The target is the tail assembly chaperone from Atopobiaceae.

Target sequence: MARNEKSDFDKLVEEVGTHDHIVIDDGDGNEYTIRYPRAVVRKMESNGTTIDSVQEELAEGTLHGAEQFVKDFVLPGLKSDQPKMTFDEALELWEAIGDKETLISYMSVLFTQGVRAITGNPITESRMKFRLV

Starting antibody Fv, with heavy and light chains each numbered sequentially: VH: DVQLQESGPSLVKPSQTLSLTCSVTGDSITGEFWSWIRKFPGNRLEYMGYVLFIVFPKYNPSLKSRISITRDTSKNQYYLDLNSVTTEDTATYYCANSNGEYWGQGTLVTVSA VL: DIVLTQSPATLSVTPGNSVSLSCRASQSVDSNLHWYQQKSHESPRLLIKYASTLESGIPSRFSGSGSGTDFTLSINSVETEDFGMYFCQQSYKGRITFGGGTKLEIK

Folding the sequences together gives this model.
């Protein structure tokens, strides 16, 4: 049986496209925005947060790892548009979210958009050309 | 109950890509870390890597340039691709959840001209 | 990478006697050290998780101890079904590696 050549990650990157934020509706009339602009990403990186460090926090399998994940990854995304958000508030919001896998996946694509724009090829065709001399 | 089953070729030629499938029944593969491990002749185990969600693969550094672990949630399967194999890649390959609770039965892959 | 060194490589024992198997890590893994048994033609079987927690369904003659860099798997009164390979595995910060194994064989 032939395996699908396009990975789940590639499908996810296409789905996110040029979107730059996530809106969480809590069902009680409140909305929260998660966003990872480059300034936020630079600050997160200066504090040691990378996709690898987030993966390690989740993979630890302990309360400490789970709370560090919220503190290092979730909270900074929320503070972008909710600057007074506390860790305890972010943790409570995070605990209530039902489909965390999809949300984490979207957040990870948003967090990496800046790096992928610099190190990867653009999604749209480029008019820039180069040659060796 | 959760069951894992490896499938794929038992013989691969050098320089080809080794491709294996782990089929999971009894639970969804979402929300869990899913691993590939191999056992060489001589009883040495090597942890090859795992995938969590769609976005967090982690690979043994010795394999980093050659390995890909992916998944397809619609089929409840995850995959190993190991590029540019040599006879040193001859081993029994296992799929497992990362906490080691569930293992497949293993599939022997021989790399030979 | 964190290297796990198991000793001895082979341990010969008469059933009924007790044994201890050693696993030493090249740097601290706190308590993120796990023990597996693998008999011939079988998949690995988790025995001990997080240094000392016995996995459900594993006989109480198995026990684990240690933290940091030095870990021990003990088998009290070895039974004939216990012969086979034993591996330690660490999972510190999700960076999983295996030890080289100890073969437990009949004396």
């Amino acid at each position: 049986m032939a395996r699908n050549e396009k990975s789940d990650f590639d499908k996810l990157v296409e789905e996110v496209g040029t979107h730059d934020h996530i809106v969480i509706d809590d069902g009680d009339g409140n909305e929260y925005t998660i966003r990872y602009p480059r300034a936020v990403v630079r600050k997160m990186e200066s504090n040691g947060t990378t996709i690898d460090s987030v993966q390690e926090e989740l993979a630890e399998g302990t309360l400490h790892g789970a709370e560090q994940f919220v503190k290092d990854f979730v909270l900074p995304g929320l503070k972008s548009d909710q600057p007074k958000m506390t860790f305890d508030e972010a943790l409570e919001l995070w605990e209530a979210i039902g489909d965390k896998e999809t949300l984490i996946s979207y957040m990870s694509v948003l967090f990496t958009q800046g790096v992928r724009a610099i190190t990867g090829n653009p999604i749209t065709e480029s008019r820039m050309k180069f040659r060796l001399v | 109950d959760v069951q894992l089953q490896e499938s794929g070729p038992s013989l691969v030629k050098p320089s080809q890509t080794l491709s294996l499938t782990c089929s999971v029944t009894g639970d969804s593969i979402t929300g869990e870390f899913w691993s590939w491990i191999r056992k060489f002749p001589g009883n040495r185990l090597e942890y090859m890597g795992y995938v969590l969600f769609i976005v967090f693969p982690k690979y043994n550094p010795s394999l980093k340039s050659r390995i890909s672990i992916t998944r397809d949630t619609s089929k409840n399967q995850y995959y190993l691709d190991l590029n540019s194999v040599t006879t040193e890649d001859t081993a029994t390959y296992y799929c497992a959840n990362s906490n080691g609770e569930y293992w497949g039965q293993g599939t022997l892959v021989t790399v030979s001209a | 990478d964190i290297v796990l060194t198991q000793s001895p490589a082979t341990l010969s024992v008469t059933p009924g006697n007790s044994v201890s198997l050693s696993c030493r890590a090249s740097q601290s893994v706190d308590s993120n050290l796990h023990w597996y048994q693998q008999k011939s033609h079988e998949s690995p079987r988790l025995l001990i998780k997080y240094a000392s927690t016995l996995e459900s369904g594993i006989p109480s003659r198995f026990s684990g101890s240690g933290s940091g860099t030095d870990f021990t798997l003990s088998i009290n009164s070895v039974e004939t079904e216990d012969f086979g390979m034993y591996f330690c595995q660490q999972s510190y910060k999700g960076r999983i590696t295996f030890g080289g194994g100890t073969k437990l064989e009949i004396k």

All structures and binding effects described here are computed rather than measured.

## Mutant 1

Would you expect heavy Phe53→Leu/heavy Ile54→Val/light Gly94→Lys to help the antibody engage its target?

No, it is predicted to hinder engagement. In the starting design, the first baseline, CDR-H2's heavy Phe53 rests against target Glu101 and Ile104, and heavy Ile54 against target Asp8 and Phe9. Light Gly94 grazes target Ala59. The mutant cannot be placed reliably. Smaller hydrophobic side chains may fit more loosely, though the added lysine could also be responsible.

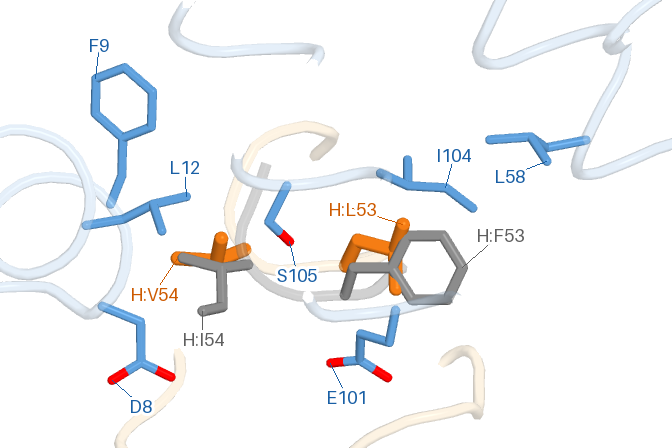
Heavy Phe53→Leu/Ile54→Val, old side chains gray and new ones orange, with target residues including Asp8, Phe9, Glu101 and Ile104 in blue. Dashes in these pictures mark polar contacts in a single prediction; the description keeps to bonds found in a majority of the models.

## Mutant 2

How does light Tyr50→Phe compare with the baseline in affinity?

Its predicted affinity is a close match. Either ring at this CDR-L2 position only brushes the target loop around Glu60 and Gly61, so the hydroxyl seems dispensable at this stage. Light Lys93 loses its contact with target Glu56 without evident cost. The baseline stays.

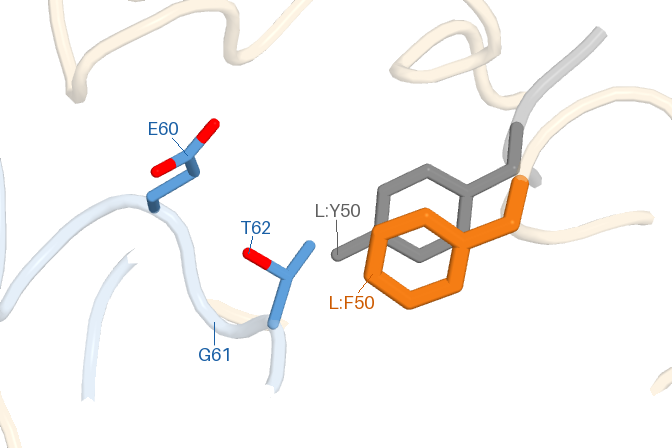
Light Tyr50→Phe beside target Glu60, Gly61 and Thr62.

## Mutant 3

Should heavy Leu52→Phe be considered a downgrade?

No, it is modelled as essentially a lateral move, and is not kept. The CDR-H2 leucine packs against target Leu58, whereas phenylalanine only skims it. The larger ring apparently adds no useful contact.

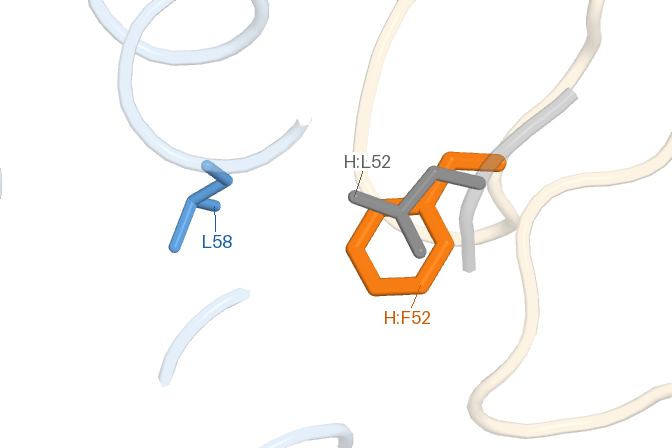
Heavy Leu52→Phe beside target Leu58.

## Mutant 4

How is the favourability of binding affected by light Lys93→Tyr/Arg95→Asn?

It is predicted to go down. Both CDR-L3 residues meet target Glu56 in the baseline, the lysine by packing and the arginine through a salt bridge. The mutant has no dependable binding position, plausibly because two positive charges have gone from beside an acidic side chain.

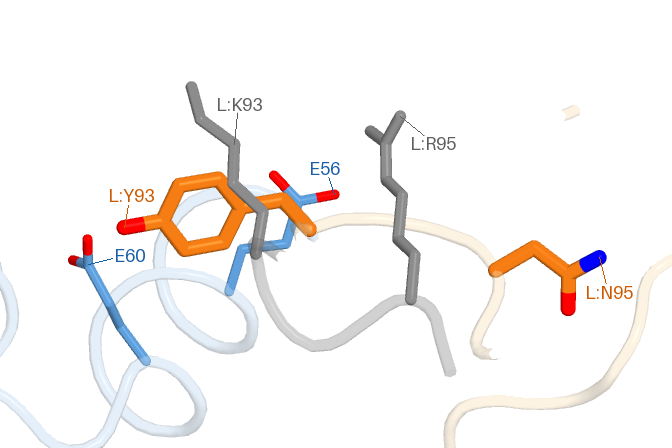
Light Lys93→Tyr/Arg95→Asn, laid onto the baseline's pose, with target Glu56 and Glu60.

## Mutant 5

Which direction does binding move with heavy Glu32→Pro/light Ser91→Asn?

Upward, by prediction, and this becomes the baseline. In CDR-L3, light Asn91 hydrogen-bonds to the backbone of target Ala59, where the shorter serine has no steady contact. Light Asn32 gains a bond to the backbone of target Glu60, while heavy Thr30 leaves target Glu101. Neither residue at heavy 32 touches the target consistently. The new bonds are a plausible explanation, but proline may also help by shaping CDR-H1.

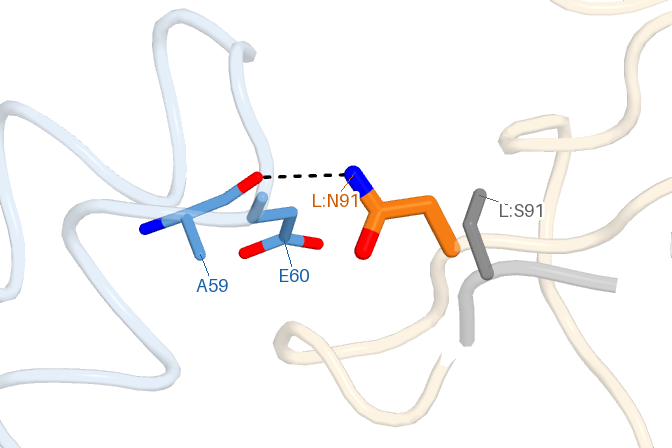
Light Ser91→Asn with target Ala59 and Glu60.

## Mutant 6

Does heavy Pro57→Lys/Ser98→Leu/Asn99→Phe damage binding?

It doesn't; predicted binding improves, and all three substitutions join the baseline. In CDR-H3, two polar residues without steady contacts give way to hydrophobic ones: heavy Leu98 lies against target Ala59, and heavy Phe99 against target Gly61. Such small target residues probably leave room for bulky partners.

In CDR-H2, heavy Lys57 makes a backbone hydrogen bond to target Gln55, which proline only grazes. Heavy Phe56 loses its own bond there but gains packing against target Val54 and Leu58. No single substitution can take the credit.

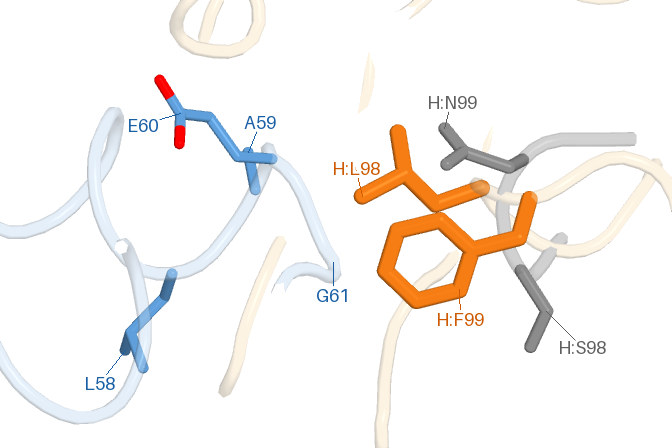
Heavy Ser98→Leu/Asn99→Phe along target Leu58 to Gly61.

## Mutant 7

Would you expect heavy Phe53→Leu/light Lys93→Glu to help engagement?

No, it is predicted to hinder engagement severely, and no reliable pose emerges. Leucine replaces a ring that spans target Leu58, Glu101 and Ile104, while light Glu93 would put a negative charge beside target Glu56. Lost packing, repulsion or both could be at work.

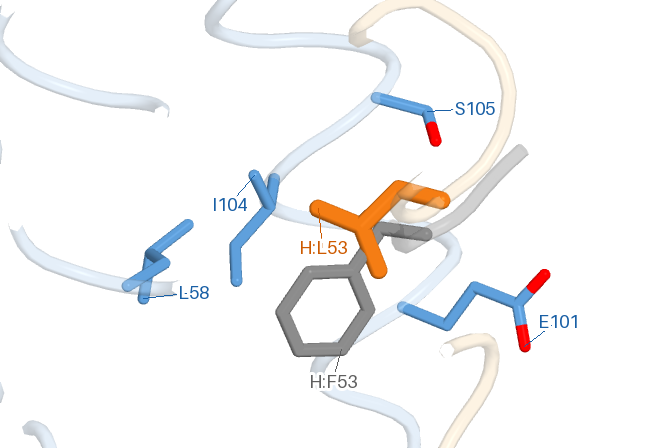
Heavy Phe53→Leu among target Leu58, Glu101, Ile104 and Ser105.

## Mutant 8

How does the affinity of heavy Leu98→Ser/light Tyr50→Trp/light Asn91→Arg compare with the baseline's?

It is computed to fall far short. Heavy Ser98 and light Arg91 both lose hold of target Ala59. Light Trp50 still leans on target Thr62, but lacks tyrosine's hydrogen bonds to the backbone of target Glu60 and Gly61. New packing by heavy Thr30, Phe33 and Ile54 apparently cannot offset these losses.

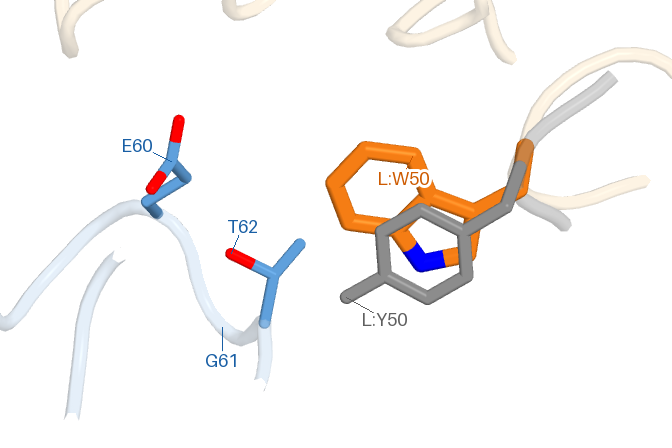
Light Tyr50→Trp with target Glu60, Gly61 and Thr62.

## Mutant 9

Is heavy Tyr50→Asn/Phe56→Met a downgrade?

Yes, a large predicted one. In CDR-H2, heavy Tyr50 covers target Gln55 and Ala59, whereas asparagine offers only a hydrogen bond to Gln55. Methionine keeps phenylalanine's contacts with target Val54, Gln55 and Leu58 but misses Ile51 and Ile104. Heavy Lys57 also loses its backbone bond. Broad aromatic surfaces seem to suit this helical face better.

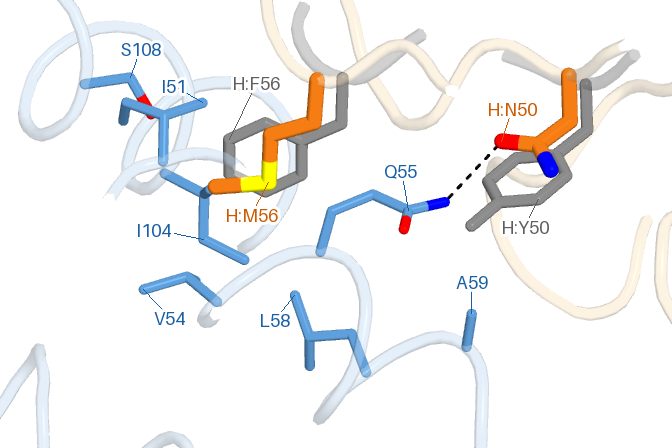
Heavy Tyr50→Asn/Phe56→Met with target residues including Ile51, Gln55, Ala59 and Ile104.

## Mutant 10

What does heavy Tyr50→Ile do to the favourability of binding?

It drops sharply in the prediction, leaving the antibody's position uncertain. Isoleucine is hydrophobic but short and branched, so the fit against target Gln55 and Ala59 probably depends on tyrosine's reach, flat ring or hydroxyl.

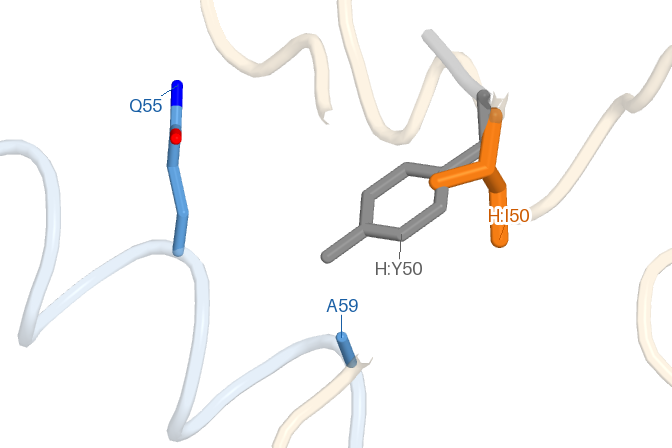
Heavy Tyr50→Ile near target Gln55 and Ala59.

## Mutant 11

Which way does binding move with heavy Phe99→Glu/light Asn32→Tyr?

Steeply downward, as modelled, with no trustworthy pose. Glutamate replaces the ring lying on target Gly61 with a charge that is costly to bury. In CDR-L1, bulky tyrosine may be unable to reproduce asparagine's bond to the backbone of target Glu60. Either could explain the drop.

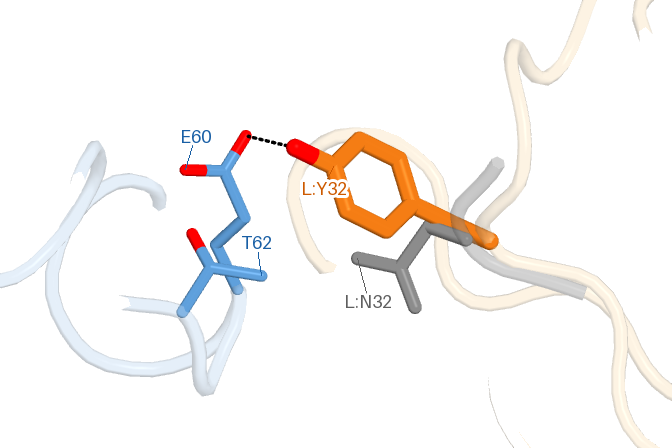
Light Asn32→Tyr near target Glu60 and Thr62.

## Mutant 12

Does heavy Phe56→Glu damage binding?

It does; predicted binding suffers greatly. Phenylalanine nestles among target Ile51, Val54, Gln55, Leu58 and Ile104, while glutamate retains only Ile51. Heavy Pro32 and light Tyr50 and Lys93 lose contacts too. This single substitution suggests that the largely hydrophobic patch tolerates a carboxylate poorly.

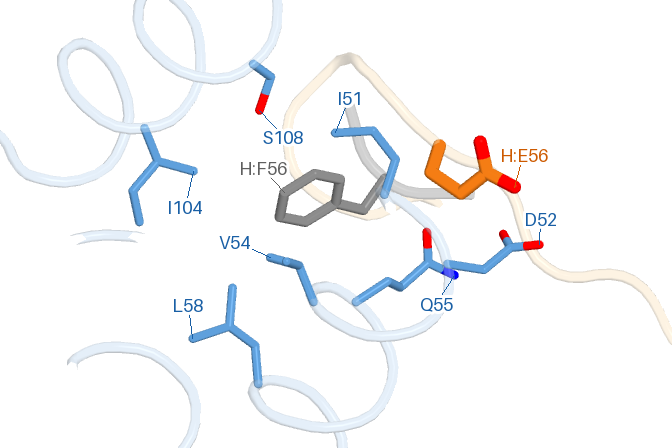
Heavy Phe56→Glu with target residues including Ile51, Val54, Leu58 and Ile104.

## Mutant 13

Would you expect heavy Tyr50→Arg to aid engagement?

No, it is expected to hinder engagement badly. Arginine only skims target Gln55 and Ala59, and light Tyr50 loses its contacts with target Glu60 and Thr62. Heavy Phe33 gains packing against target Leu58 and Ala59 without rescuing the mutant. Length and hydrogen-bonding groups seem no substitute for tyrosine's shape.

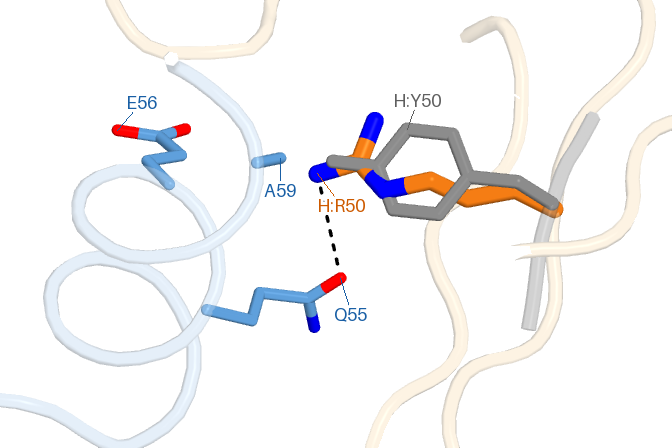
Heavy Tyr50→Arg beside target Gln55, Glu56 and Ala59.

## Mutant 14

How does heavy Lys58→Tyr compare with the baseline in affinity?

It is predicted to outperform the baseline, and replaces it. This CDR-H2 lysine packs against target Gln55 and forms a salt bridge with target Glu56, whereas tyrosine merely brushes Gln55, so its own contacts do not explain the gain. The benefit may be indirect: heavy Tyr50 trades its contact with target Ala59 for a hydrogen bond to Gln55, and heavy Phe99 now reaches Ala59.

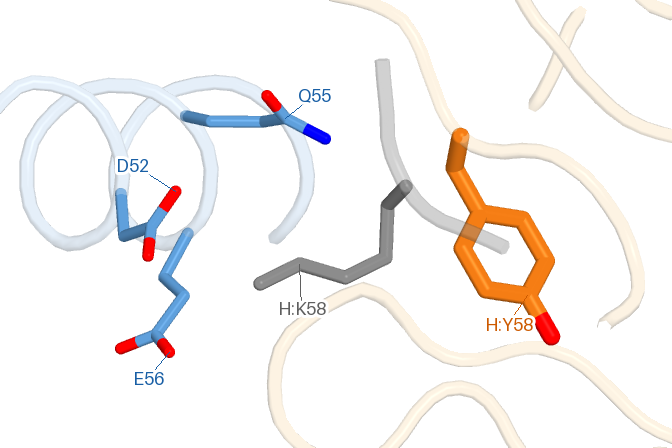
Heavy Lys58→Tyr with target Asp52, Gln55 and Glu56.

## Mutant 15

Should heavy Thr30→Ser/Pro32→Ser/Leu52→Tyr count as a downgrade?

Yes, a major one by prediction. In CDR-H1, heavy Ser30 gains a hydrogen bond to target Glu101, but proline's packing there disappears. Heavy Tyr52 keeps target Leu58 and loses Ala59. Although heavy Phe33 and Val55 gain contacts, heavy Phe53 parts from target Leu58, Lys100 and Ser105, suggesting a disturbed CDR-H2. Since phenylalanine is tolerated at heavy 52 in mutant 3, ring size alone is a doubtful explanation.

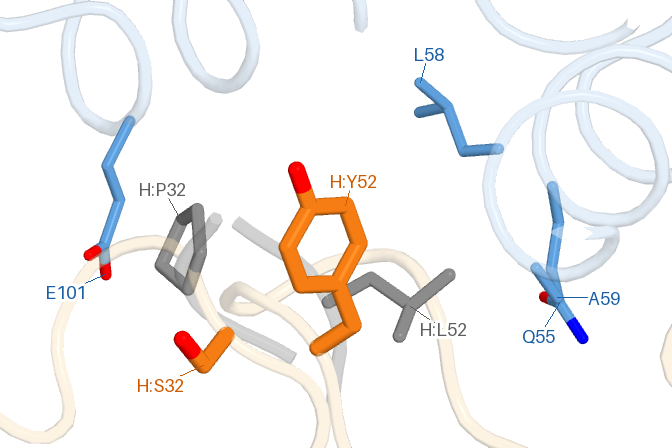
Heavy Pro32→Ser/Leu52→Tyr with target Gln55, Leu58, Ala59 and Glu101.

## Mutant 16

How is the favourability of binding affected by heavy Phe56→Leu/Lys57→His/Phe99→Glu?

It is computed to fall steeply, and the complex cannot be modelled confidently. Leucine offers less surface to the patch around target Ile51 and Ile104. Mostly neutral histidine is unlikely to keep lysine's salt bridge to target Asp8, and glutamate removes the ring covering target Ala59 and Gly61. Their effects cannot be separated.

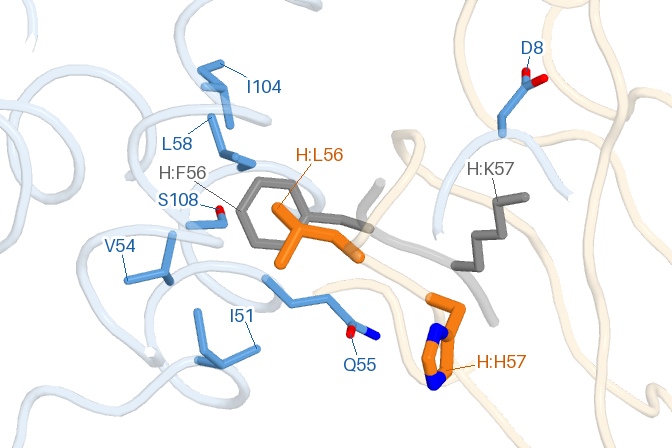
Heavy Phe56→Leu/Lys57→His with target residues including Asp8, Ile51, Gln55 and Ile104.

## What the predictions favour

The best design is mutant 14, carrying heavy Glu32→Pro/Pro57→Lys/Lys58→Tyr/Ser98→Leu/Asn99→Phe and light Ser91→Asn. Its predicted binding is far better than the starting design's, with moderate confidence in the interface.

Final sequence: VH: DVQLQESGPSLVKPSQTLSLTCSVTGDSITGPFWSWIRKFPGNRLEYMGYVLFIVFKYYNPSLKSRISITRDTSKNQYYLDLNSVTTEDTATYYCANLFGEYWGQGTLVTVSA VL: DIVLTQSPATLSVTPGNSVSLSCRASQSVDSNLHWYQQKSHESPRLLIKYASTLESGIPSRFSGSGSGTDFTLSINSVETEDFGMYFCQQNYKGRITFGGGTKLEIK

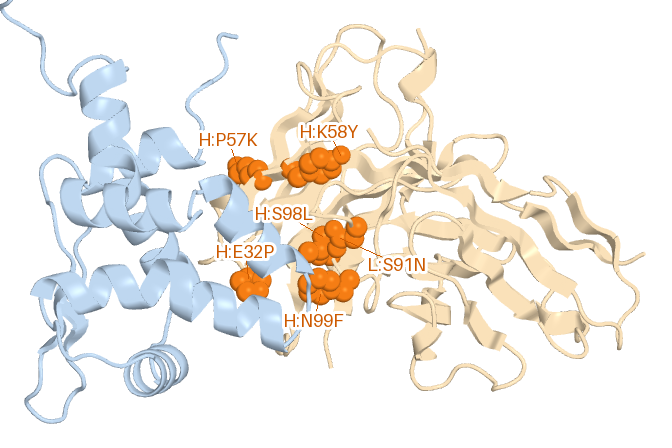
The final complex, target pale blue and antibody pale orange, with side chains that differ from the start as orange spheres.

The predictions favour an aromatic CDR-H2 against the target's helices. Single substitutions give the clearest support to heavy Tyr50 at target Gln55 and heavy Phe56 among target Ile51, Val54, Leu58 and Ile104. They also favour tyrosine over lysine at heavy 58, despite the lost salt bridge.

Grouped substitutions suggest keeping heavy Phe53 near target Ile104, heavy Pro32 at target Glu101, and hydrophobic heavy Leu98 and Phe99 over target Ala59 and Gly61. They also point to hydrogen-bond donors such as light Asn91 and Tyr50 for the target backbone at Ala59 and Glu60, and to lysines at heavy 57 and light 93, facing target Asp8 and Glu56.

The predictions argue against removing the rings at heavy 50, 53 and 56, placing glutamate at heavy 56 or 99, or stripping positive charge from light 93 and 95.